The target is a TPR repeat from Chlorobiaceae: MSGSVQFSTAILLLTLLLTAAEPAAGPLTAEEYYLSGKAKYHLKDYTGAIEDYNRAIELAPEVAKFFGSRGAAKRKLGDKRAAIADAQQAARLGDRQAQRILRFFGYDW

The starting binder is an antibody Fv: VH: QVQLVQSGAEVKKPGASVKVSCKAFGYTFTLGRIHWVRQAPGQGLEWVGWIDADAGVTRYAQKFQGRVTMTRDTSISTAYMELSRLRSDDTAVYYCARAKEFYFLNHLDYWGQGTMVTVSS VL: DIQMTQSPSSVSASVGDRVTIACQASQSVSSFLNWYQQRPGKAPQLLIYKASNLQSGVPSRFSGSGSGTDFTLTINSLQPEDFATYYCQQDWSEPHTFGGGTKLEIK

In silico complex, binder last:
């Protein structure tokens, strides 16, 4: 009795995982949020860009370019301290442009 | 070379507004910020705020919030500062100055000649 | 707001002297401190940016040092044209506050 139920439940769960094509306008991917943020940045909507970059970072916190781009938007809004912190995180994640900029300004990361 | 030319002296009564202009020459106006700094007679320098020439983003010192408005017209490379509800202690020379946009720098490398604003009854 | 305190408020010196002007911030400004010279009746002019970087065209007798809260402008071998008022300014945090100024007078 219990063995048959456990076997059927495991197959059903595996089948659901294999066939789970989420319908509809679900959440965007990290890369999609990033591209949306870049588009808002080019339209000079820096606050909206930061919101989208925050979403990208939540989904993929190891992607250096998300921090580099969020830092640029923060700099446009005059938030120098937060912009430097984002550049430092991008540099720690291997962003060579962030590393060069921080070295020019005398910052570690 | 780089030059900032400001509008002429103004005499105003308390409660009035003044609008000072700052026309930029010799560089691409949209690649920087224009800061406004004032100096009361015999006193030091006081930062008022800045405007990003490209995006029009503004930041103001809190003591001026609600009384100062900074704008720009990129077609004539000109920044403006308007100060409303003038008081006698707003009597000062008002300077515009350029901060070249380069990452985290905001030092003021070129200054206008200043505009004397006198507020008296 | 970050308060900037300059000392001394005035100093009397002779041509050829070395003068040191101090600037202290009420909290750390990292290295985001600038120095300006203002001659009587003139607009300020940038001397030093980011604590120690000499602006193009400024004589090498001017130098800046410091970080955090304590900063120094040094003028070696004073010249007649150096008699002016000197201001520090932090641009780390808005408002970008200035020090009260140091007036350098001929002795």
């Amino acid at each position: 009795m219990s063995g048959s139920v456990q076997f059927s439940t495991a197959i059903l769960l595996l089948t659901l995982l294999l066939t789970a094509a989420e319908p509809a306008a679900g959440p965007l991917t990290a890369e999609e949020y990033y591209l949306s943020g870049k588009a808002k940045y080019h339209l000079k909507d820096y606050t909206g860009a930061i919101e989208d970059y925050n979403r990208a970072i939540e989904l993929a916190p190891e992607v250096a370019k998300f921090f580099g781009s969020r830092g640029a938007a923060k700099r446009k809004l005059g938030d120098k301290r937060a912009a430097i912190a984002d550049a430092q995180q991008a540099a720690r994640l291997g962003d060579r442009q962030a590393q060069r900029i921080l070295r020019f300004f005398g910052y570690d990361w | 070379q780089v030059q900032l030319v400001q509008s002429g002296a103004e005499v105003k009564k308390p409660g009035a507004s003044v609008k000072v202009s700052c026309k930029a020459f010799g560089y691409t106006f949209t690649l920087g910020r224009i800061h406004w700094v004032r100096q009361a007679p015999g006193q030091g320098l006081e930062w008022v705020g800045w405007i990003d020439a490209d995006a029009g983003v503004t930041r103001y010192a809190q003591k001026f919030q609600g009384r100062v408005t900074m704008t720009r017209d990129t077609s004539i490379s000109t920044a403006y500062m308007e100060l409303s509800r003038l008081r006698s202690d707003d009597t000062a020379v008002y300077y515009c100055a350029r901060a070249k946009e380069f990452y985290f720098l905001n030092h003021l490398d070129y200054w206008g000649q200043g505009t004397m604003v006198t507020v008296s009854s | 707001d970050i308060q900037m305190t300059q000392s001394p408020s005035s100093v009397s010196a002779s041509v050829g002297d070395r003068v040191t002007i101090a600037c202290q911030a009420s909290q750390s400004v990292s290295s985001f401190l600038n120095w300006y010279q203002q001659r009587p009746g003139k607009a300020p002019q940038l001397l030093i940016y980011k604590a120690s970087n000499l602006q193009s065209g400024v004589p090498s007798r001017f130098s800046g040092s410091g970080s955090g809260t304590d900063f120094t402008l040094t003028i070696n071998s004073l010249q007649p044209e150096d008699f002016a008022t000197y201001y520090c300014q932090q641009d780390w945090s808005e408002p970008h506050t200035f020090g009260g100024g140091t007036k350098l007078e001929i002795k």

Binder residues carry H: or L: for the heavy or light chain and are numbered sequentially along each chain; target residues have no prefix. All structures and binding effects described here are computed predictions, not measurements.

The site is mostly helical. It combines basic residues (Lys44, Arg75, Lys76 and Lys80) with a hydrophobic surface formed by Ala83, Ile84, Ile101, Phe104 and Phe105. CDR-H3 lies on that surface, the light chain sits around Lys80 and Tyr107, and CDR-H2 meets Lys44 and Tyr46. Each mutant is compared with its parent, the best design up to that point.

## H:Phe104 to Ile

H:Phe104 in CDR-H3 nestles among Arg75, Lys80, Ala83, Ile84, Ile101 and Phe105, and its backbone hydrogen-bonds to Lys80. Swapping in Ile is predicted to leave a far weaker binder. The mutant cannot be placed reliably on the target, perhaps because a short, branched side chain underfills the space the ring occupies.

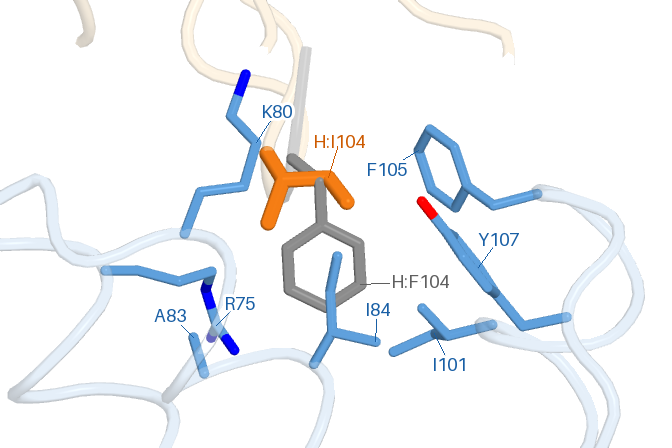
H:Phe104 (gray) to Ile (orange), with target residues including Lys80, Ile84, Ile101 and Phe105 in blue. Here and below, any dashes link polar atoms that lie close in one sampled model; a bond that most other predictions lack is treated as absent in the text.

## L:Phe32 to Ile

L:Phe32 in CDR-L1 rests against Lys80, Ile84 and Tyr107. Computed binding strength for the Ile mutant is far lower than for the parent. No dependable bound structure emerges, but a plausible reason is that spanning these residues takes a broad aromatic face.

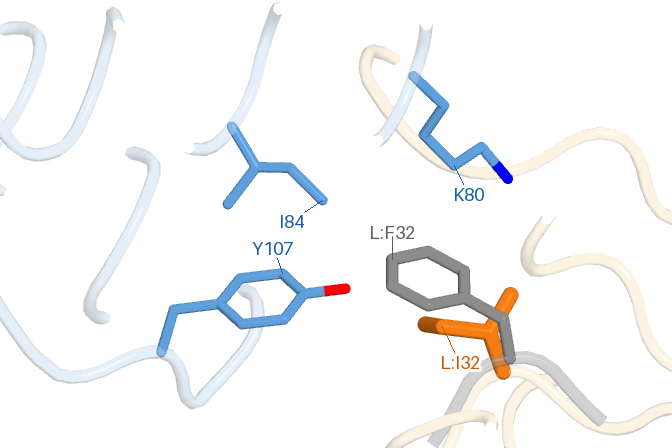
L:Phe32 to Ile, with Lys80, Ile84 and Tyr107.

## H:Ala55 to Tyr

The methyl group of H:Ala55 in CDR-H2 sits against Lys44 and Tyr46. With Tyr here, the binder is expected to hold the target far less firmly. Its position on the target becomes uncertain, which suggests that there is no room for a large ring.

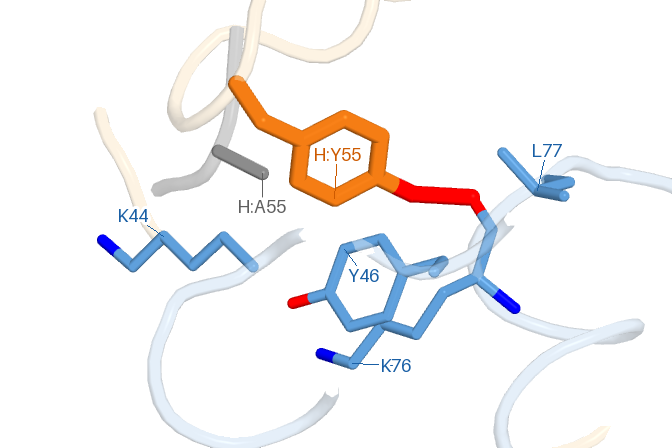
H:Ala55 to Tyr, with Lys44, Tyr46, Lys76 and Leu77.

## H:Asn106 to Asp

H:Asn106 in CDR-H3 only grazes Lys80. Should Asp be adopted, the target is predicted to be held more tightly, and this mutant becomes the parent.

The new carboxylate forms salt bridges with Arg75 and Lys80. Asp has nearly the shape of Asn, so the gain probably comes from placing a negative charge between these basic side chains. That appears to outweigh the lost packing of H:Phe104 on Arg75 and of L:Trp92 on Lys80.

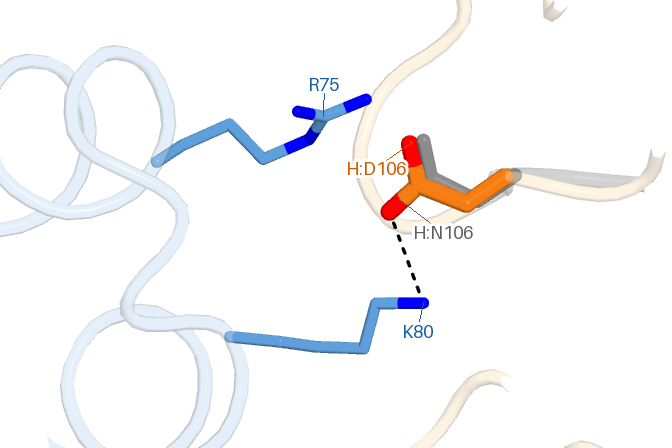
H:Asn106 to Asp, with Arg75 and Lys80.

## H:Leu105 to Gly

In the new parent, H:Leu105 of CDR-H3 leans on Phe105, and its backbone hydrogen-bonds to Arg75. As for Gly at this position, modelled binding is far looser.

Gly hardly reaches Phe105, and the hydrogen bond disappears. H:Glu101 gains a salt bridge with Arg75, but L:Asp91 loses its bridge to Lys80 and H:Ala55 leaves Lys44. Removing the side chain likely costs hydrophobic contact and makes the loop more flexible.

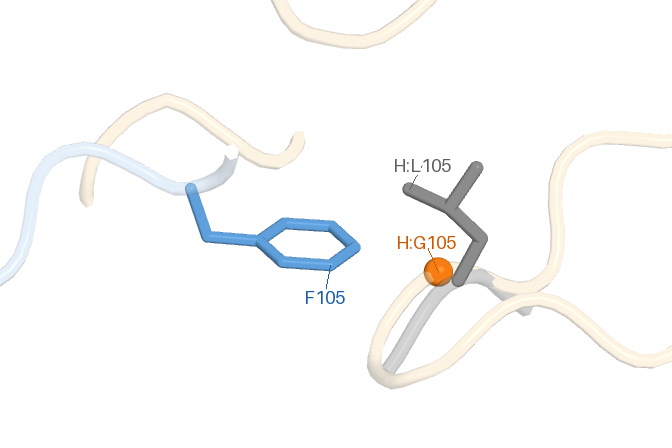
H:Leu105 to Gly, with Phe105.

## L:Phe32 to Ile, alongside H:Asp106

L:Phe32 still touches Lys80, Ile84 and Tyr107 in the parent carrying H:Asp106. In the prediction, the Ile mutant seems to bind less strongly than this parent.

Ile keeps only the Tyr107 contact. L:Ser30 also loses its hydrogen bond to Tyr107, and H:Phe104 comes away from Ile101. The smaller side chain apparently cannot stretch across to Lys80 and Ile84.

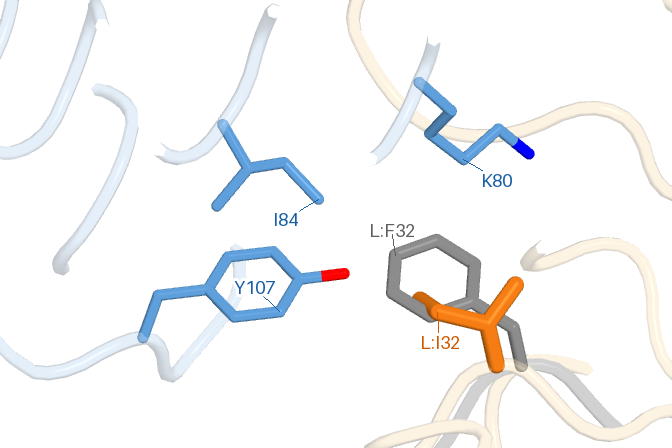
L:Phe32 to Ile, shown beside Lys80, Ile84 and Tyr107.

## H:Leu105 to Ile

H:Leu105 meets Phe105 with its side chain and Arg75 with its backbone. Swapping in the isomer Ile is expected to leave a weaker binder.

Those contacts survive, and H:Tyr103 gains a hydrogen bond to Gln97. However, H:Phe104 no longer packs against Lys80, H:Ala55 leaves Lys44, and L:Ser30 loses its bond to Tyr107. Branching next to the backbone may shift the loop enough to disturb the wider fit.

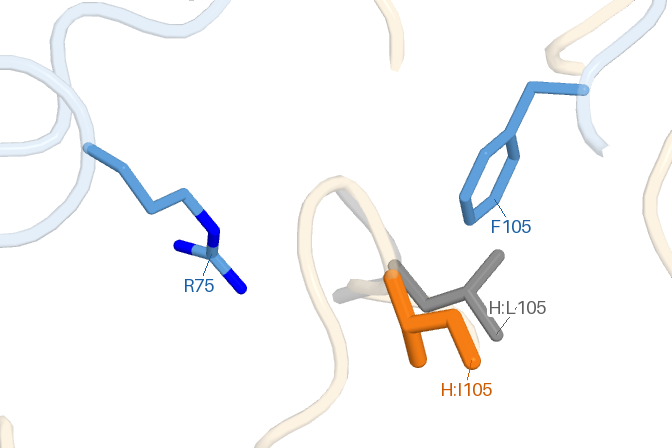
H:Leu105 to Ile, with Arg75 and Phe105.

## H:Arg33 to Tyr

H:Arg33 in CDR-H1 hydrogen-bonds to the backbone of Arg75, although this brings their positive charges close together. Predicted binding strength for the Tyr mutant is lower than for the parent.

Tyr merely brushes Arg75 and Lys76, while L:Trp92 regains contact with Lys80. The hydrogen bond seems to be worth more than relief from the charge repulsion.

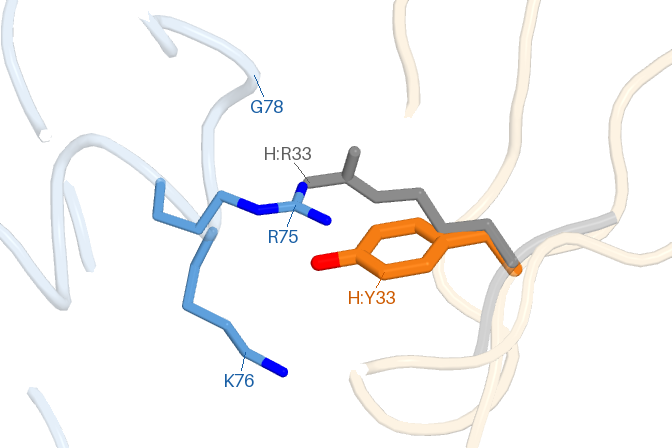
H:Arg33 to Tyr, with Arg75, Lys76 and Gly78.

## H:Leu105 to Trp

The parent retains H:Leu105, with its Phe105 packing and its backbone bond to Arg75. With Trp, the modelled binder holds the target about as firmly, so Leu stays.

The indole covers both Phe104 and Phe105 of the target, but the bond to Arg75 is absent. The wider packing may simply offset that loss.

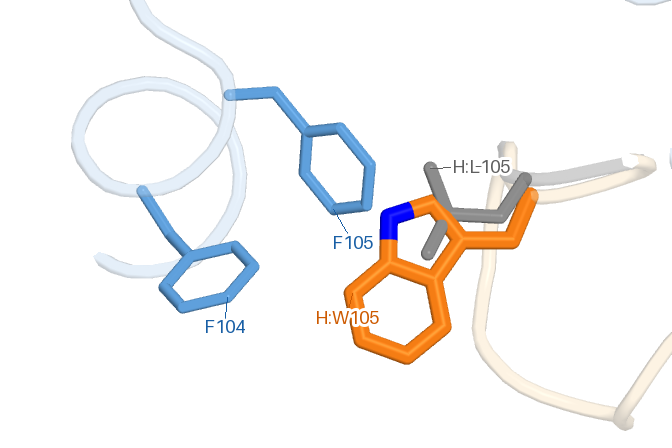
H:Leu105 to Trp, with the target's Phe104 and Phe105.

## H:Ala55 to Gln

H:Ala55 lies close against Lys44 and Tyr46. Should Gln replace it, the target is expected to be held far more weakly.

Gln keeps that packing and adds a hydrogen bond to the Lys44 backbone, while H:Asp54 gains packing on Lys44 and H:Phe104 on Arg75. Yet H:Asp52 loses its salt bridge with Lys76, and H:Val57 leaves Tyr46. Making room for the longer side chain probably displaces CDR-H2, at a cost the new contacts cannot repay.

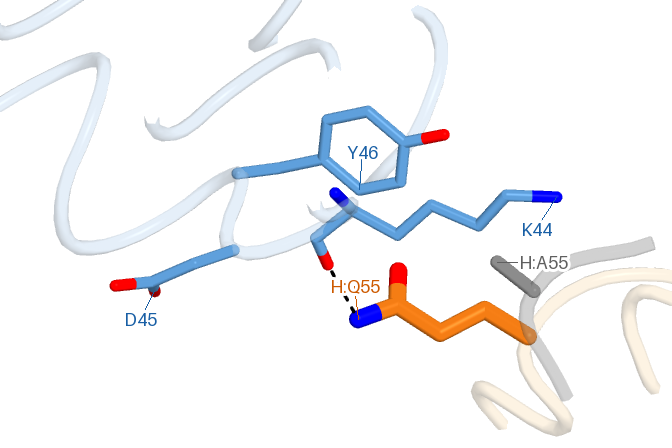
H:Ala55 to Gln, with Lys44, Asp45 and Tyr46.

## H:Arg33 to Leu

H:Arg33 reaches the Arg75 backbone with its long, polar side chain. As for Leu in its place, predicted binding is far looser. The complex is too uncertain for its contacts to be read. A Leu side chain cannot donate a hydrogen bond, so the loss of that link is a likely contributor.

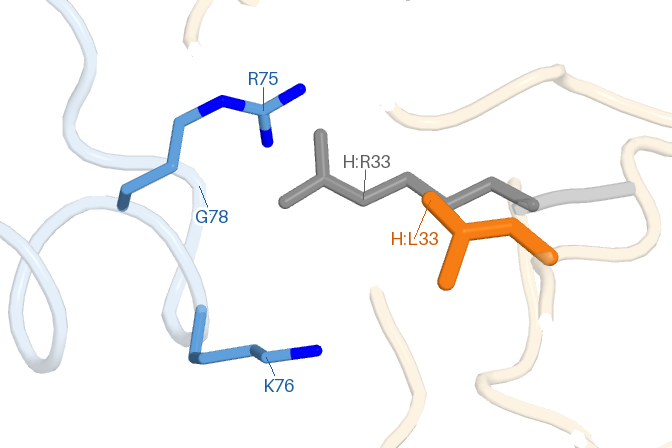
H:Arg33 to Leu, with Arg75, Lys76 and Gly78.

## H:Phe102 to Ile

H:Phe102 in CDR-H3 lies against the target's Phe104 and Phe105. By computation, the Ile mutant seems to bind about as strongly as the parent, and it is not carried forward.

Ile makes no consistent contact with the target. The ring's packing may therefore add little, perhaps because neighbouring CDR-H3 residues already cover Phe105.

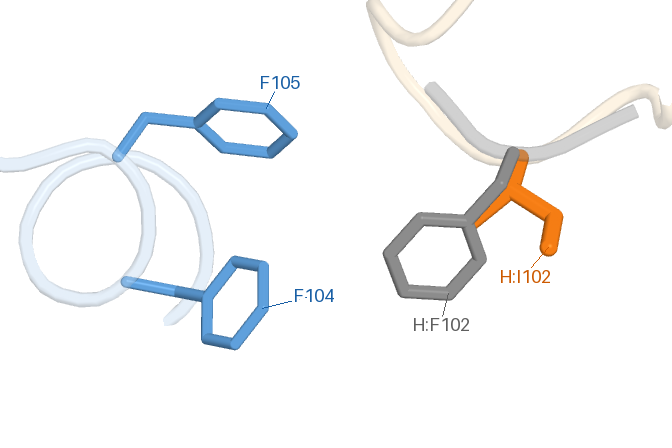
H:Phe102 to Ile, with the target's Phe104 and Phe105.

## H:Ala55 to Ser

H:Ala55 remains tucked beside Lys44 and Tyr46. Swapping in Ser is predicted to give a stronger binder, and this mutant becomes the parent.

Ser touches the same residues, so the contacts do not explain the gain. Its hydroxyl may suit the polar surroundings while being small enough to fit where Gln and Tyr apparently do not.

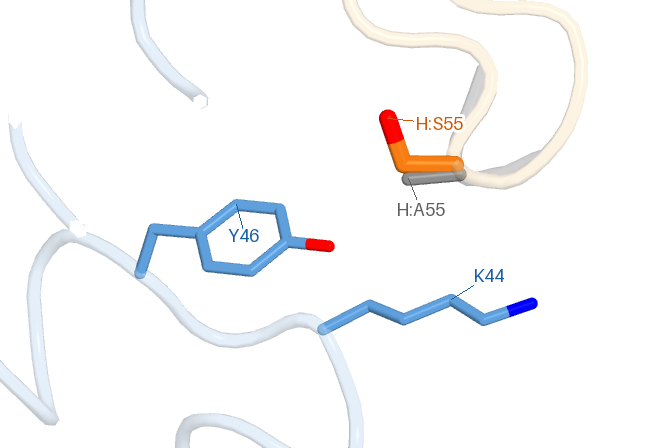
H:Ala55 to Ser, with Lys44 and Tyr46.

## L:Asp91 to Asn

L:Asp91 in CDR-L3 engages Lys80 through a salt bridge and a backbone hydrogen bond. Modelled binding strength for the Asn mutant is lower than for the parent.

The neutral residue keeps only the backbone bond. Elsewhere, H:Asp52 loses its bridge to Lys76 and H:Phe104 regains contact with Arg75. Since the shape hardly changes, the missing charge is the likeliest cause.

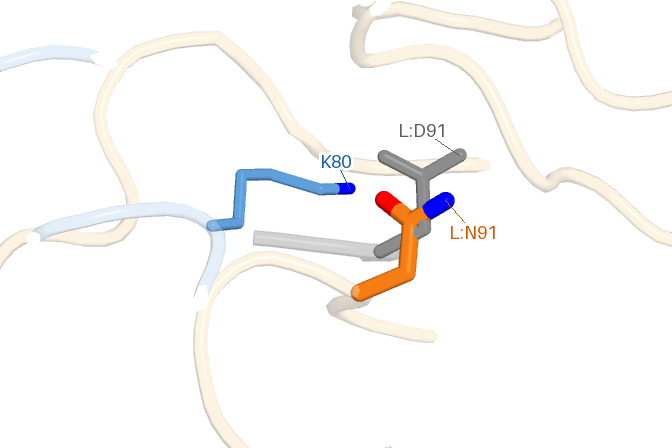
L:Asp91 to Asn, with Lys80.

## H:Arg59 to Tyr

H:Arg59 in CDR-H2 hydrogen-bonds to the Leu77 backbone in the starting design, but only skims that residue in the current parent. With Tyr, the binder is predicted to hold the target less firmly.

Tyr touches Leu77 just as lightly, so local contacts explain little. L:Glu94 gains contact with Gly78 while L:Asp91 loses its salt bridge to Lys80, which suggests an indirect effect through CDR-L3.

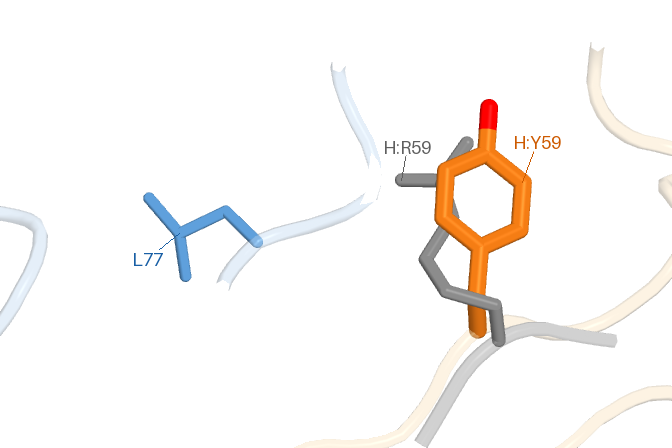
H:Arg59 to Tyr, with Leu77.

## H:Phe104 to Met

H:Phe104 now contacts Lys80, Ala83, Ile84, Ile101 and Phe105. Should Met be adopted, the target is expected to be held more weakly.

Met keeps the backbone bond to Lys80 and touches Arg75, Ile84 and Phe105, but gives up packing on Lys80, Ala83 and Ile101. L:Lys50 gains contact with the target's Phe104, while L:Phe32 leaves Tyr107 and L:Asp91 loses its salt bridge. Hydrophobicity alone seems insufficient here without the breadth of the ring.

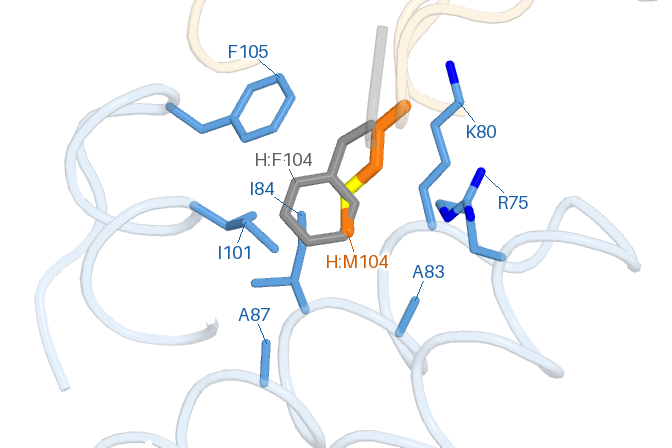
H:Phe104 to Met, with Arg75, Lys80, Ala83, Ile84, Ile101 and Phe105.

## L:Phe32 to Trp

In this parent, L:Phe32 touches Lys80, Ile84, Phe105 and Tyr107. As for Trp here, predicted binding is tighter, and the mutation is kept.

Trp preserves the packing on Lys80, Ile84 and Phe105 and now hydrogen-bonds to Tyr107. The indole probably helps by combining a broad aromatic face with a hydrogen-bond donor that Phe lacks.

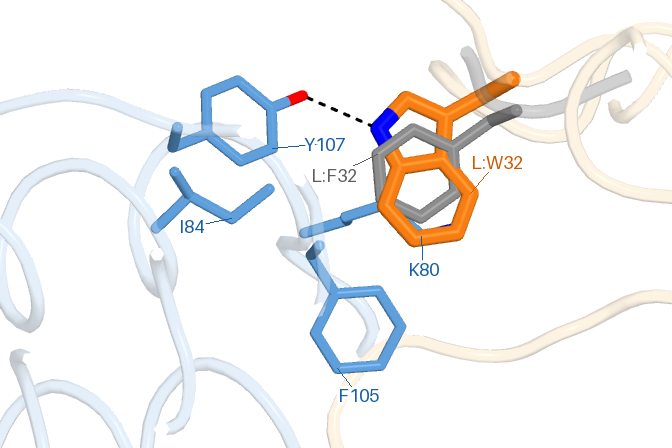
L:Phe32 to Trp, with Lys80, Ile84, Phe105 and Tyr107.

## The resulting design

The best design combines H:Asn106 to Asp, H:Ala55 to Ser and L:Phe32 to Trp, and is predicted to bind far more strongly than the starting Fv.

Its sequence is: VH: QVQLVQSGAEVKKPGASVKVSCKAFGYTFTLGRIHWVRQAPGQGLEWVGWIDADSGVTRYAQKFQGRVTMTRDTSISTAYMELSRLRSDDTAVYYCARAKEFYFLDHLDYWGQGTMVTVSS VL: DIQMTQSPSSVSASVGDRVTIACQASQSVSSWLNWYQQRPGKAPQLLIYKASNLQSGVPSRFSGSGSGTDFTLTINSLQPEDFATYYCQQDWSEPHTFGGGTKLEIK

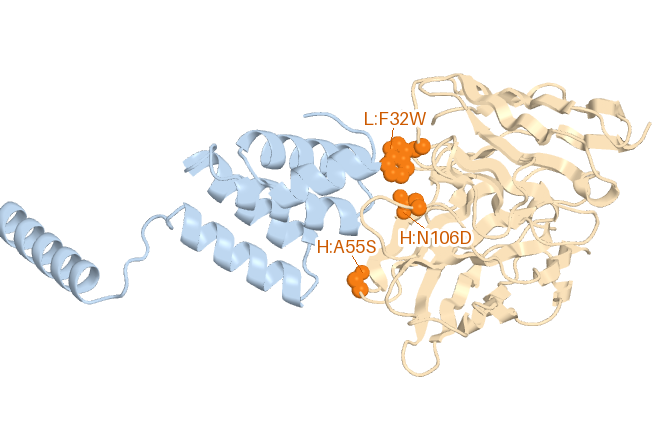
The whole final complex, with the target in pale blue, the binder in pale orange and the side chains that differ from the start as orange spheres.

## What the target wants

The predictions favor an aromatic core against the hydrophobic surface around Ile84 and Phe105. Phe is preferred at H:104 and Trp at L:32, and the non-aromatic replacements tried at both positions do worse. H:105 needs a substantial hydrophobic side chain, with Leu or Trp preferred to Gly or β-branched Ile. H:Phe102 is more tolerant and accepts Ile. H:Tyr103 and L:Trp92 also pack in this region, but their contribution is untested.

Beside that core, the predictions favor acidic partners for the target's basic residues: Asp at H:106 for Arg75 and Lys80, and Asp at L:91 for Lys80. Neutral Asn is poorer at both. This does not extend to removing every nearby positive charge. H:Arg33, which bonds to the Arg75 backbone, is preferred to Tyr or Leu, and H:Arg59 is preferred to Tyr despite its slight contact.

Against Lys44 and Tyr46, the predictions favor a small residue at H:55, with Ser ahead of Ala. Longer or bulkier side chains are best avoided there, even when they offer an extra hydrogen bond.